User: The target is a RelE/ParE family toxin from a Bacteroidota type II toxin-antitoxin system: MEYEIILHPEAEKEYLKACVWYEKKVVGLGHRFKNAVLEQLQLIKEKPEHYPVKKRNYRESNVDIFPYLVVYKVNKERGFIYIVSIFHTSKNPKKKYRT

The starting binder is a nanobody: QVQLQESGGGLVQAGDSLRLSCTTSGSSLSNYGMGWFRQAPGEEREFGASIGRLGLTYYADSVKGRFTISRDNAKNTVYLQMNSLKAEDTAVYYCAAVRSYSLTKLESYRYWGQGTQVTVSS

This is the structural model for those sequences.
């Protein structure tokens, strides 16, 4: 059975804010950022344990080209992957992990 | 309250392709995760494919690699491209909408179309 991705509401806000920010910088760049994030989420869904555990049960995966990390947890029993943040690498690293 | 209408079903031969459409009205497609489910006579309705608000897709193993779900929020339309059809794909295909998780569980979907028949002859 395929894992299902569930975004924390704050991770969704981070993602949407970044999409808008990049699109304001260059027309089409928000779309490129969206595609890069979706491709990374698809890779995580296919191989959720491929990417390293950094703290407790949190795993981190880079978004290709962009300075963002996908921070997530895997619930094997329920078949869910919880995306806790889509985090800009220049921000305070203590804000990566949510409760 | 969102209303869903499927179209594009019909009779085709094994190996053919067919594209189903689902149009939404009464609410914006952008508010929903969307799914295609199917039901053969005498069978339970089963998951086929779904697509989330952000564009992530999910497929039943029986259709993975052959079916592609997509959405066009500007046209309030979700598509199911069905390639390499088999007799086993014969069913009524239902479009469905959900506001929350899960995108793959039938019981999560609150809004349903009336269905469109797909018949694949060998």
């Amino acid at each position: 059975m395929e894992y299902e991705i569930i975004l924390h509401p704050e991770a969704e806000k981070e993602y949407l804010k970044a999409c808008v920010w990049y699109e304001k910088k260059v027309v089409g760049l928000g779309h490129r950022f969206k595609n890069a994030v979706l491709e990374q989420l698809q890779l995580i869904k296919e191989k959720p344990e491929h990417y390293p555990v950094k703290k407790r049960n949190y795993r981190e995966s880079n978004v290709d080209i962009f300075p963002y990390l996908v921070v997530y947890k895997v619930n094997k029993e329920r078949g869910f992957i919880y995306i806790v943040s889509i985090f800009h690498t220049s921000k305070n690293p203590k804000k990566k992990y949510r409760t | 309250q969102v209303q869903l209408q499927e179209s594009g079903g019909g009779l085709v031969q094994a190996g053919d392709s067919l594209r189903l459409s689902c149009t939404t009205s009464g609410s914006s497609l952008s508010n929903y995760g969307m799914g295609w489910f199917r039901q053969a006579p005498g069978e339970e309705r089963e998951f086929g494919a779904s697509i989330g608000r952000l564009g992530l897709t999910y497929y039943a193993d029986s259709v993975k690699g052959r079916f592609t779900i997509s959405r066009d929020n500007a046209k309030n339309t979700v598509y199911l491209q069905m390639n390499s059809l088999k007799a086993e794909d014969t069913a009524v295909y239902y479009c469905a909408a959900v506001r929350s998780y899960s995108l793959t569980k039938l019981e999560s979907y609150r809004y349903w179309g009336q269905g469109t028949q797909v018949t694949v002859s060998s």

Where do they meet?

Expert: The site spans the toxin's N-terminal stretch, Met1 to Leu7, helical residues including Glu12, Tyr15, Leu38, Leu41 and Lys45, and Arg78 to Phe80. The nanobody, numbered sequentially, uses mainly CDR2 and CDR3. All structures and binding changes here are computed, with nothing measured in a lab.

User: The first variant takes the binder's Leu56 to Met and Thr104 to Tyr. Leu56, in CDR2, rests on target Ile5, while Thr104, in CDR3, grazes Glu4. Is the target predicted to be bound less tightly?

Expert: Yes, far less tightly, and no reliable pose emerges. Tyrosine may be too bulky there, but the two replacements cannot be separated. The start remains the incumbent.

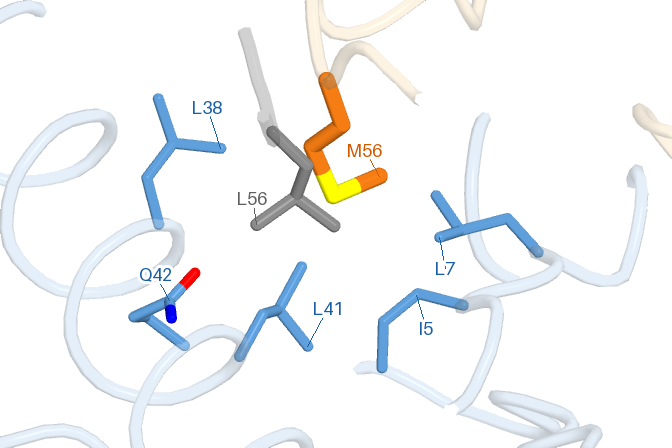
Binder Leu56 to Met, with the old side chain gray, the new one orange, and target residues including Ile5 and Leu41 blue. These views use one predicted model apiece and draw its polar contacts as dashes; only those that persist from model to model count as bonds in the text.

User: Next come Leu54 to Phe, Tyr58 to Phe and Ser102 to Asp. Leu54 touches target Leu7 and Tyr15. Tyr58 lies against Glu4 and Lys45 and hydrogen-bonds to Ile5's backbone, and Ser102 hydrogen-bonds to Glu4. Does this compromise predicted binding?

Expert: Yes, severely, leaving the placement uncertain. Phe58 lacks the hydrogen-bonding hydroxyl, and Asp102 would put negative charge beside Glu4. Either could contribute, as could the bulkier Phe54.

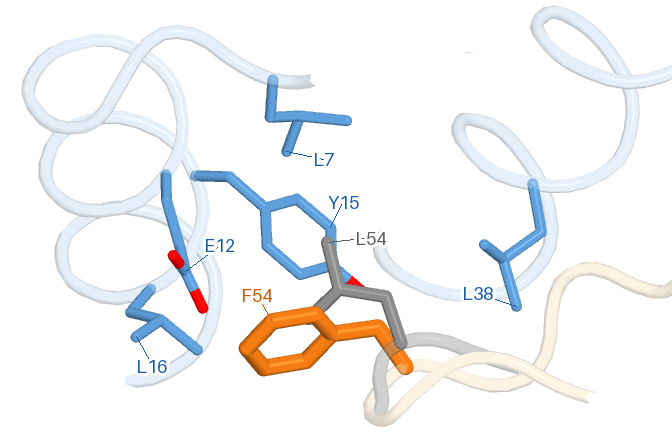
Leu54 to Phe, overlaid on the earlier pose near target Leu7 and Tyr15.

User: Do Leu56 to Met, Tyr101 to Gln and Ser102 to Arg do anything to predicted binding? The old residues touch target Ile5, Ile6 and Glu4, respectively.

Expert: Yes, they strengthen it, making this the incumbent. Met56 reaches Leu41 and Lys45 as well as Ile5. Gln101 keeps Ile6, touches Leu7 and hydrogen-bonds to its backbone. Arg102 forms a salt bridge with Glu4, which Thr104 also engages more closely. Longer reach and complementary charge plausibly help, though no replacement gets sole credit.

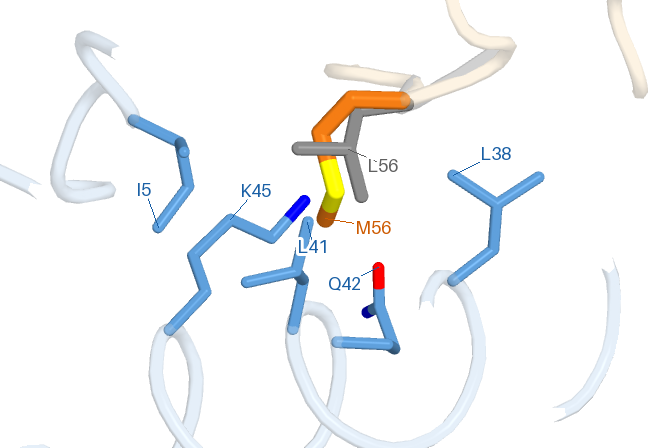
Leu56 to Met beside target Ile5, Leu41 and Lys45.

User: State whether Gly33 to Ala with Met56 to Leu is predicted to be favourable. Gly33, in CDR1, has no stable target contact, while Met56 touches Ile5, Leu41 and Lys45.

Expert: Unfavourable, so the incumbent stays. Leu56 keeps Ile5 and Leu41 but loses Lys45, suggesting that methionine's longer, flexible chain fits better. Ala33 makes no lasting contact, but could act indirectly.

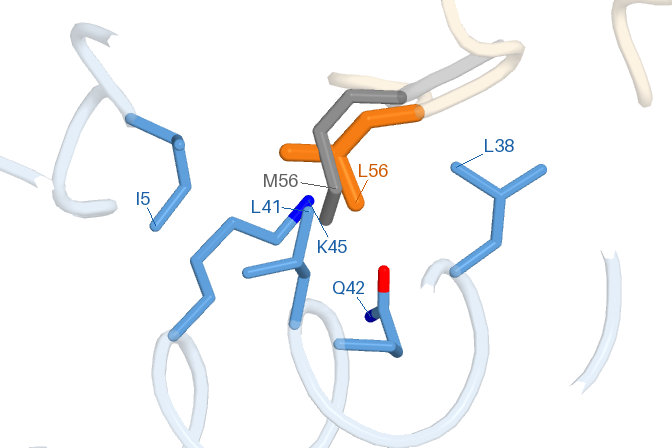
Met56 to Leu near target Ile5, Leu41 and Lys45.

User: Binder Thr104 now touches target Glu4 and hydrogen-bonds to it through both backbone and side chain. Is binding predicted to loosen after Thr104 to Gln?

Expert: No, it tightens, and this becomes the incumbent. Gln104 gives up the side-chain bond to Glu4 but keeps the backbone one, contacts Met1 and hydrogen-bonds to Glu2's backbone. The longer amide apparently extends the grip to the toxin's N-terminus.

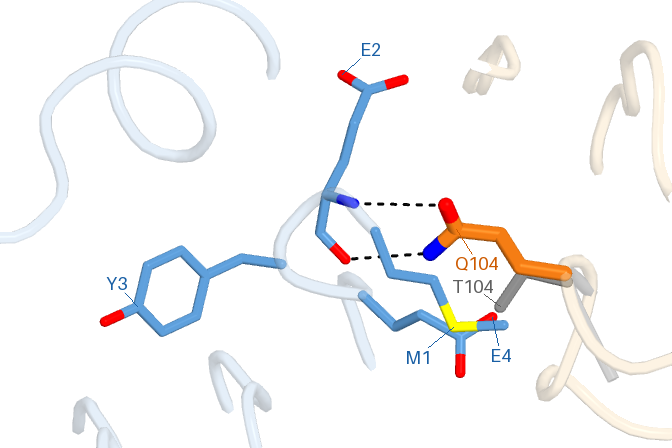
Thr104 to Gln alongside target Met1 to Glu4.

User: Take Arg53 to Tyr, Tyr58 to Phe and Gln104 to Ile. Arg53, in CDR2, pairs with target Glu12. Tyr58 bonds to Ile5 and touches Glu2, Glu4 and Lys45, and Gln104 holds Met1, Glu2 and Glu4. Is predicted binding compromised?

Expert: Yes, badly, with no dependable pose. A charge, a hydroxyl and an amide disappear together, each previously paired with the target, so the cause cannot be narrowed down.

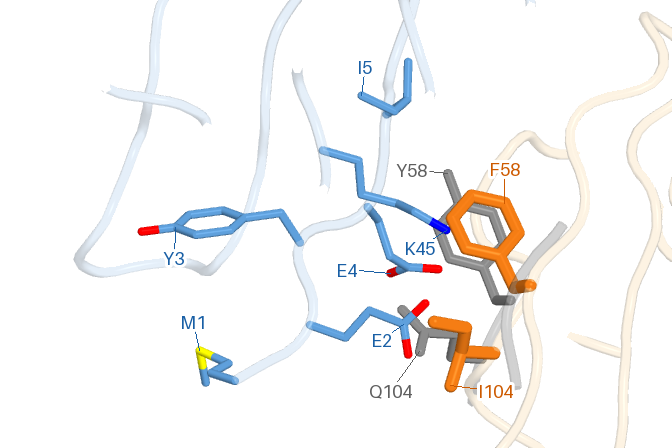
Tyr58 to Phe and Gln104 to Ile near target Met1 to Ile5 and Lys45.

User: Tyr58 bonds to target Ile5, and its neighbour Tyr59 bonds through its own backbone to Glu2. Do Tyr58 to Ile and Tyr59 to Phe change predicted binding?

Expert: Yes, they weaken it greatly, and the pose becomes uncertain. Phenylalanine could keep a backbone bond, so the likelier cause is Ile58, which offers neither ring nor hydroxyl.

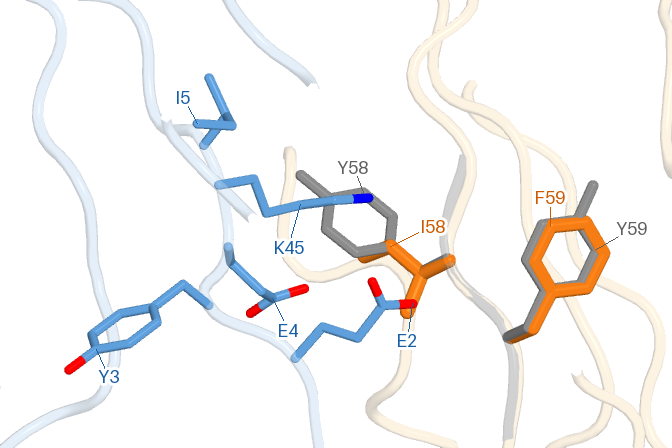
Tyr58 to Ile and Tyr59 to Phe, overlaid on the earlier pose near target Glu2, Ile5 and Lys45.

User: State how Arg53 to Leu with Tyr58 to Met is expected to fare. These are the binder's partners for Glu12 and Ile5's backbone.

Expert: Very unfavourably, without a trustworthy pose. Both new side chains are hydrophobic and cannot reproduce the salt bridge or hydrogen bond, which probably explains the loss.

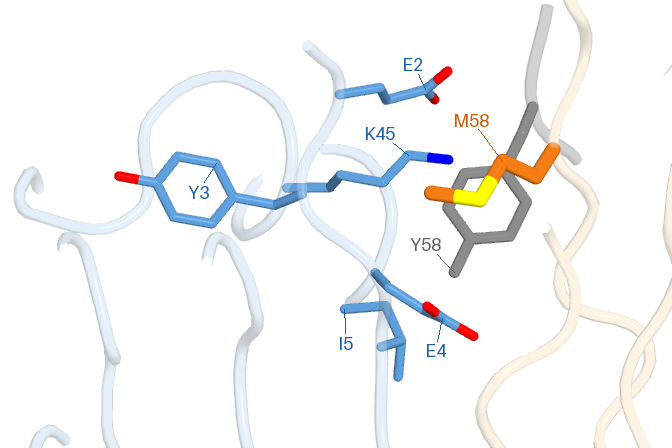
Tyr58 to Met near target Glu4, Ile5 and Lys45.

User: Is the target predicted to be held less tightly after just Arg53 to Ile, at the Glu12 salt bridge?

Expert: Yes, less tightly, though the pose survives. Ile53 makes no consistent contact, and a salt bridge between binder framework Lys64 and target Glu2 does not make up the loss. Positive charge facing Glu12 seems useful, but not essential for docking.

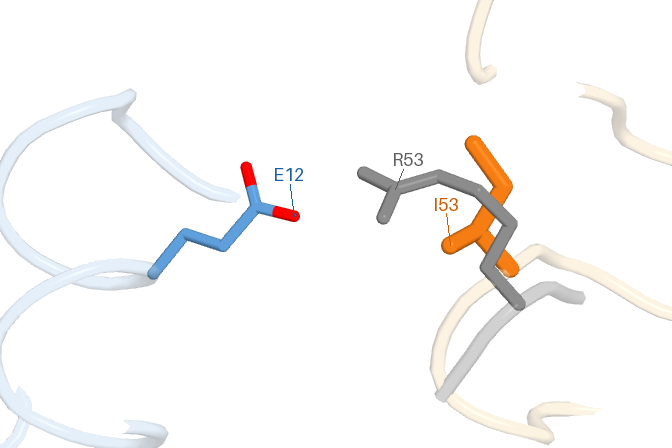
Arg53 to Ile beside target Glu12.

User: Does Tyr58 to Phe alone compromise predicted binding? The tyrosine touches target Glu2, Glu4 and Lys45 and bonds to Ile5's backbone.

Expert: Yes, drastically, and no convincing pose remains. Only the hydroxyl is removed, so its bond to Ile5 probably anchors the interface. That loss could suffice to explain the earlier variants containing Phe58.

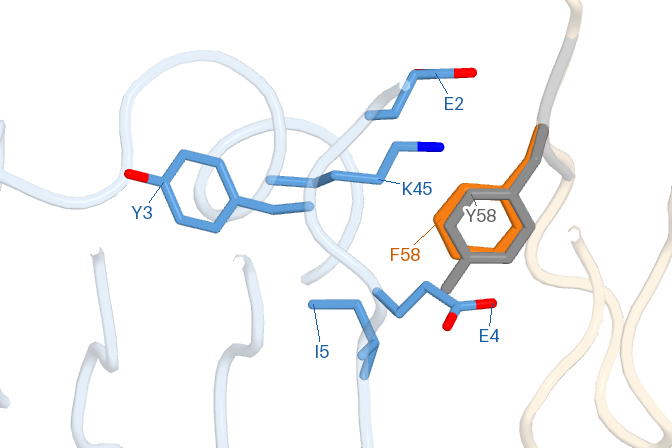
Tyr58 to Phe, overlaid on the earlier pose near target Glu4, Ile5 and Lys45.

User: With those same contacts at stake, does Tyr58 to His do anything to predicted binding?

Expert: Yes, it weakens it, though less than phenylalanine. His58 hydrogen-bonds to target Glu2 and Lys45 and still leans on Lys45, while binder Lys64 pairs with Glu2. The Ile5 bond is gone. A polar ring seems to preserve docking, but histidine is probably too short to replace tyrosine. The incumbent stays.

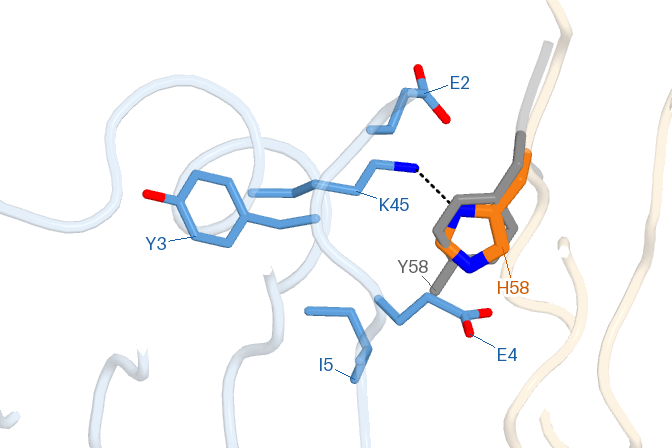
Tyr58 to His near target Glu2, Ile5 and Lys45.

User: State whether Ser100 to Thr with Gln104 to Gly is predicted to be favourable. Ser100, in CDR3, has no regular target contact, whereas Gln104 engages Met1, Glu2 and Glu4.

Expert: Strongly unfavourable. Gly104 retains only the backbone bond to Glu4, and binder Arg102 loses contact with Phe80. A few gains elsewhere, at target Leu7 and Glu2, do not compensate. Losing the amide and loosening the loop probably hurt, although Thr100, still without stable contact, may contribute.

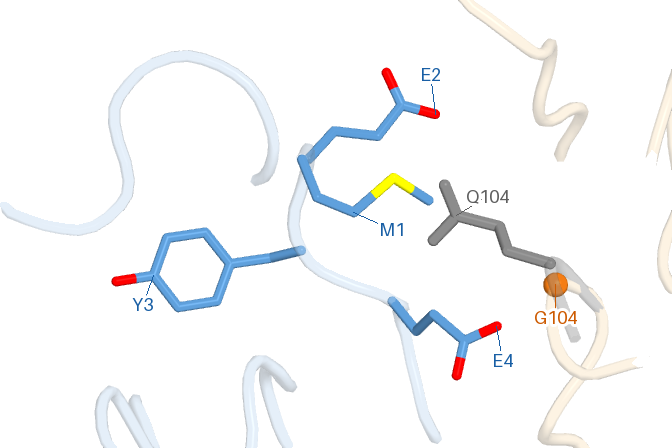
Gln104 to Gly alongside target Met1 to Glu4.

User: Leu54 currently touches target Glu12 and Tyr15, while Leu106, in CDR3, has no persistent contact. Is binding expected to loosen after Leu54 to Ile and Leu106 to Pro?

Expert: No, it tightens, giving a new incumbent. Ile54 keeps both contacts and adds Leu7 and Leu38, so its branching may suit this hydrophobic patch. Pro106 has no steady contact either, but might stiffen the loop. Their contributions remain unseparated.

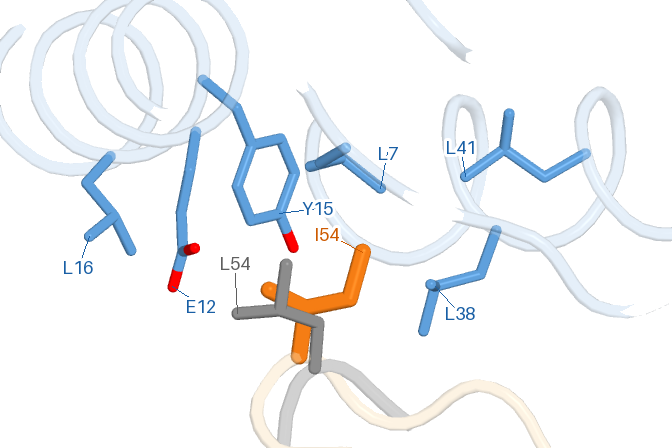
Leu54 to Ile among target Leu7, Glu12, Tyr15 and Leu38.

User: Consider Gly55 to Asp, Gln101 to Tyr and Gln104 to Glu. Gly55 brushes target Leu38, Gln101 touches Ile6 and bonds to Leu7's backbone, and Gln104 holds Met1, Glu2 and Glu4. Do they compromise predicted binding?

Expert: Yes, heavily, with no credible pose. Asp55 would put charge beside a leucine, Tyr101 removes the amide, and Glu104 would face two glutamates. Any of these might be responsible.

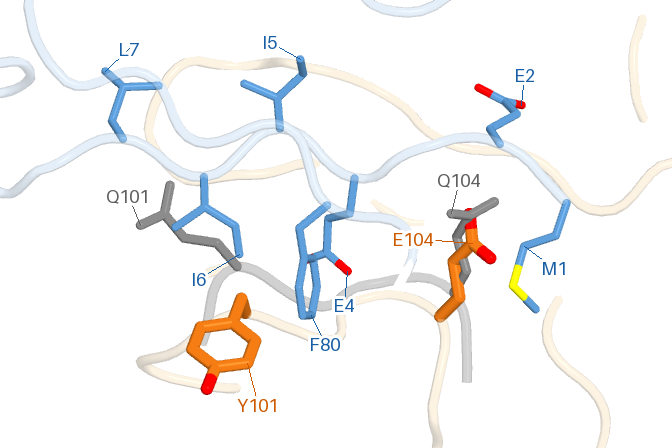
Gln101 to Tyr and Gln104 to Glu near target Glu2, Glu4, Ile6 and Leu7.

User: Does Gln101 to Val alone, at that contact with Ile6 and Leu7, alter predicted binding?

Expert: Yes, it weakens it. Val101 still touches Ile6 but cannot make the Leu7 hydrogen bond. Binder Lys64 and Gln104 gain bonds to Glu2 and Glu4, respectively, without offsetting this. The amide appears to offer more than hydrophobic contact alone.

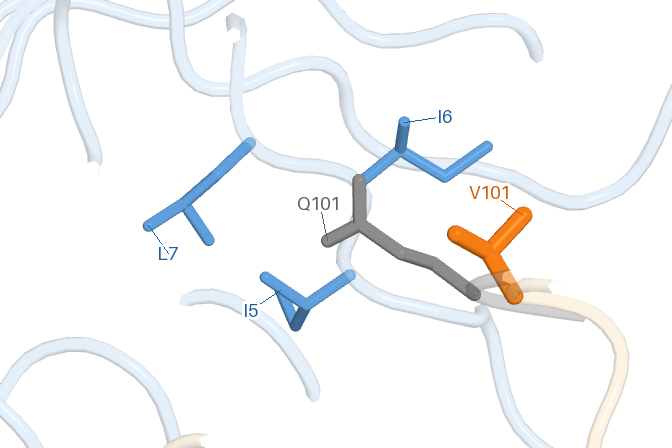
Gln101 to Val beside target Ile5, Ile6 and Leu7.

User: State the predicted effect of Tyr58 to Arg, Tyr59 to Lys and Leu103 to Phe. Tyr58 bonds to target Ile5, while Tyr59 and Leu103 use their backbones to bond to Glu2 and Glu4.

Expert: Highly unfavourable, and the pose is unresolved. Despite the nearby glutamates, added positive charge does not make up for the changes. Losing Tyr58 is a plausible cause, though the other replacements may matter.

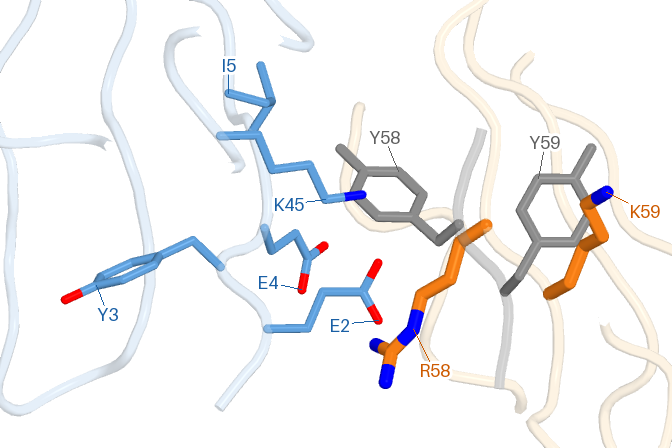
Tyr58 to Arg and Tyr59 to Lys near target Glu2, Glu4, Ile5 and Lys45.

User: Which design comes out best?

Expert: The incumbent carrying Ile54, Met56, Gln101, Arg102, Gln104 and Pro106. It has a confidently modelled interface and is predicted to bind far better than the start.

Its sequence is: QVQLQESGGGLVQAGDSLRLSCTTSGSSLSNYGMGWFRQAPGEEREFGASIGRIGMTYYADSVKGRFTISRDNAKNTVYLQMNSLKAEDTAVYYCAAVRSQRLQKPESYRYWGQGTQVTVSS

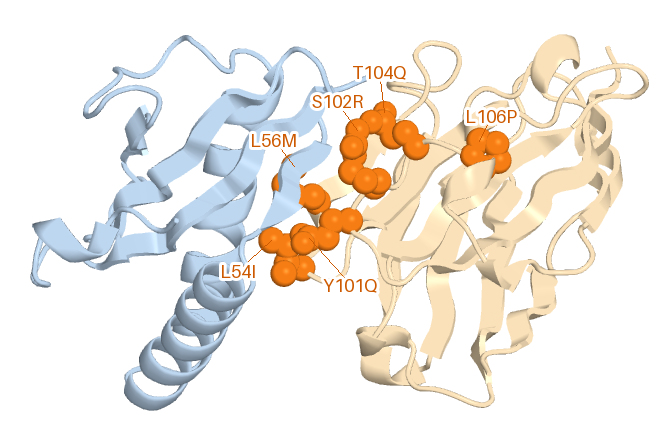
The final complex, with the target pale blue, the binder pale orange and side chains that differ from the start as orange spheres.

User: What does this target want from a binder?

Expert: The predictions favor side chains that hydrogen-bond to the toxin's N-terminal backbone: Tyr58 to Ile5 above all, Gln101 to Leu7 and Gln104 to Glu2. The binder's own backbone at positions 57, 59, 103 and 104 adds bonds to Lys45, Glu2 and Glu4.

They also favor positive charge facing the glutamates, with Arg53 at Glu12 and Arg102 at Glu4, although Arg102 lies near the like-charged Arg78. Aliphatic Ile54 and flexible Met56 cover the patch around target Ile5, Leu7, Tyr15, Leu38 and Leu41. Support for Ile54, Met56 and Arg102 comes only from combined replacements.

The predictions argue against replacing Tyr58, even with phenylalanine, and against small hydrophobic residues at 53 or 101. Less certainly, they discourage glycine or tyrosine at 104 and acidic side chains near Glu2 and Glu4.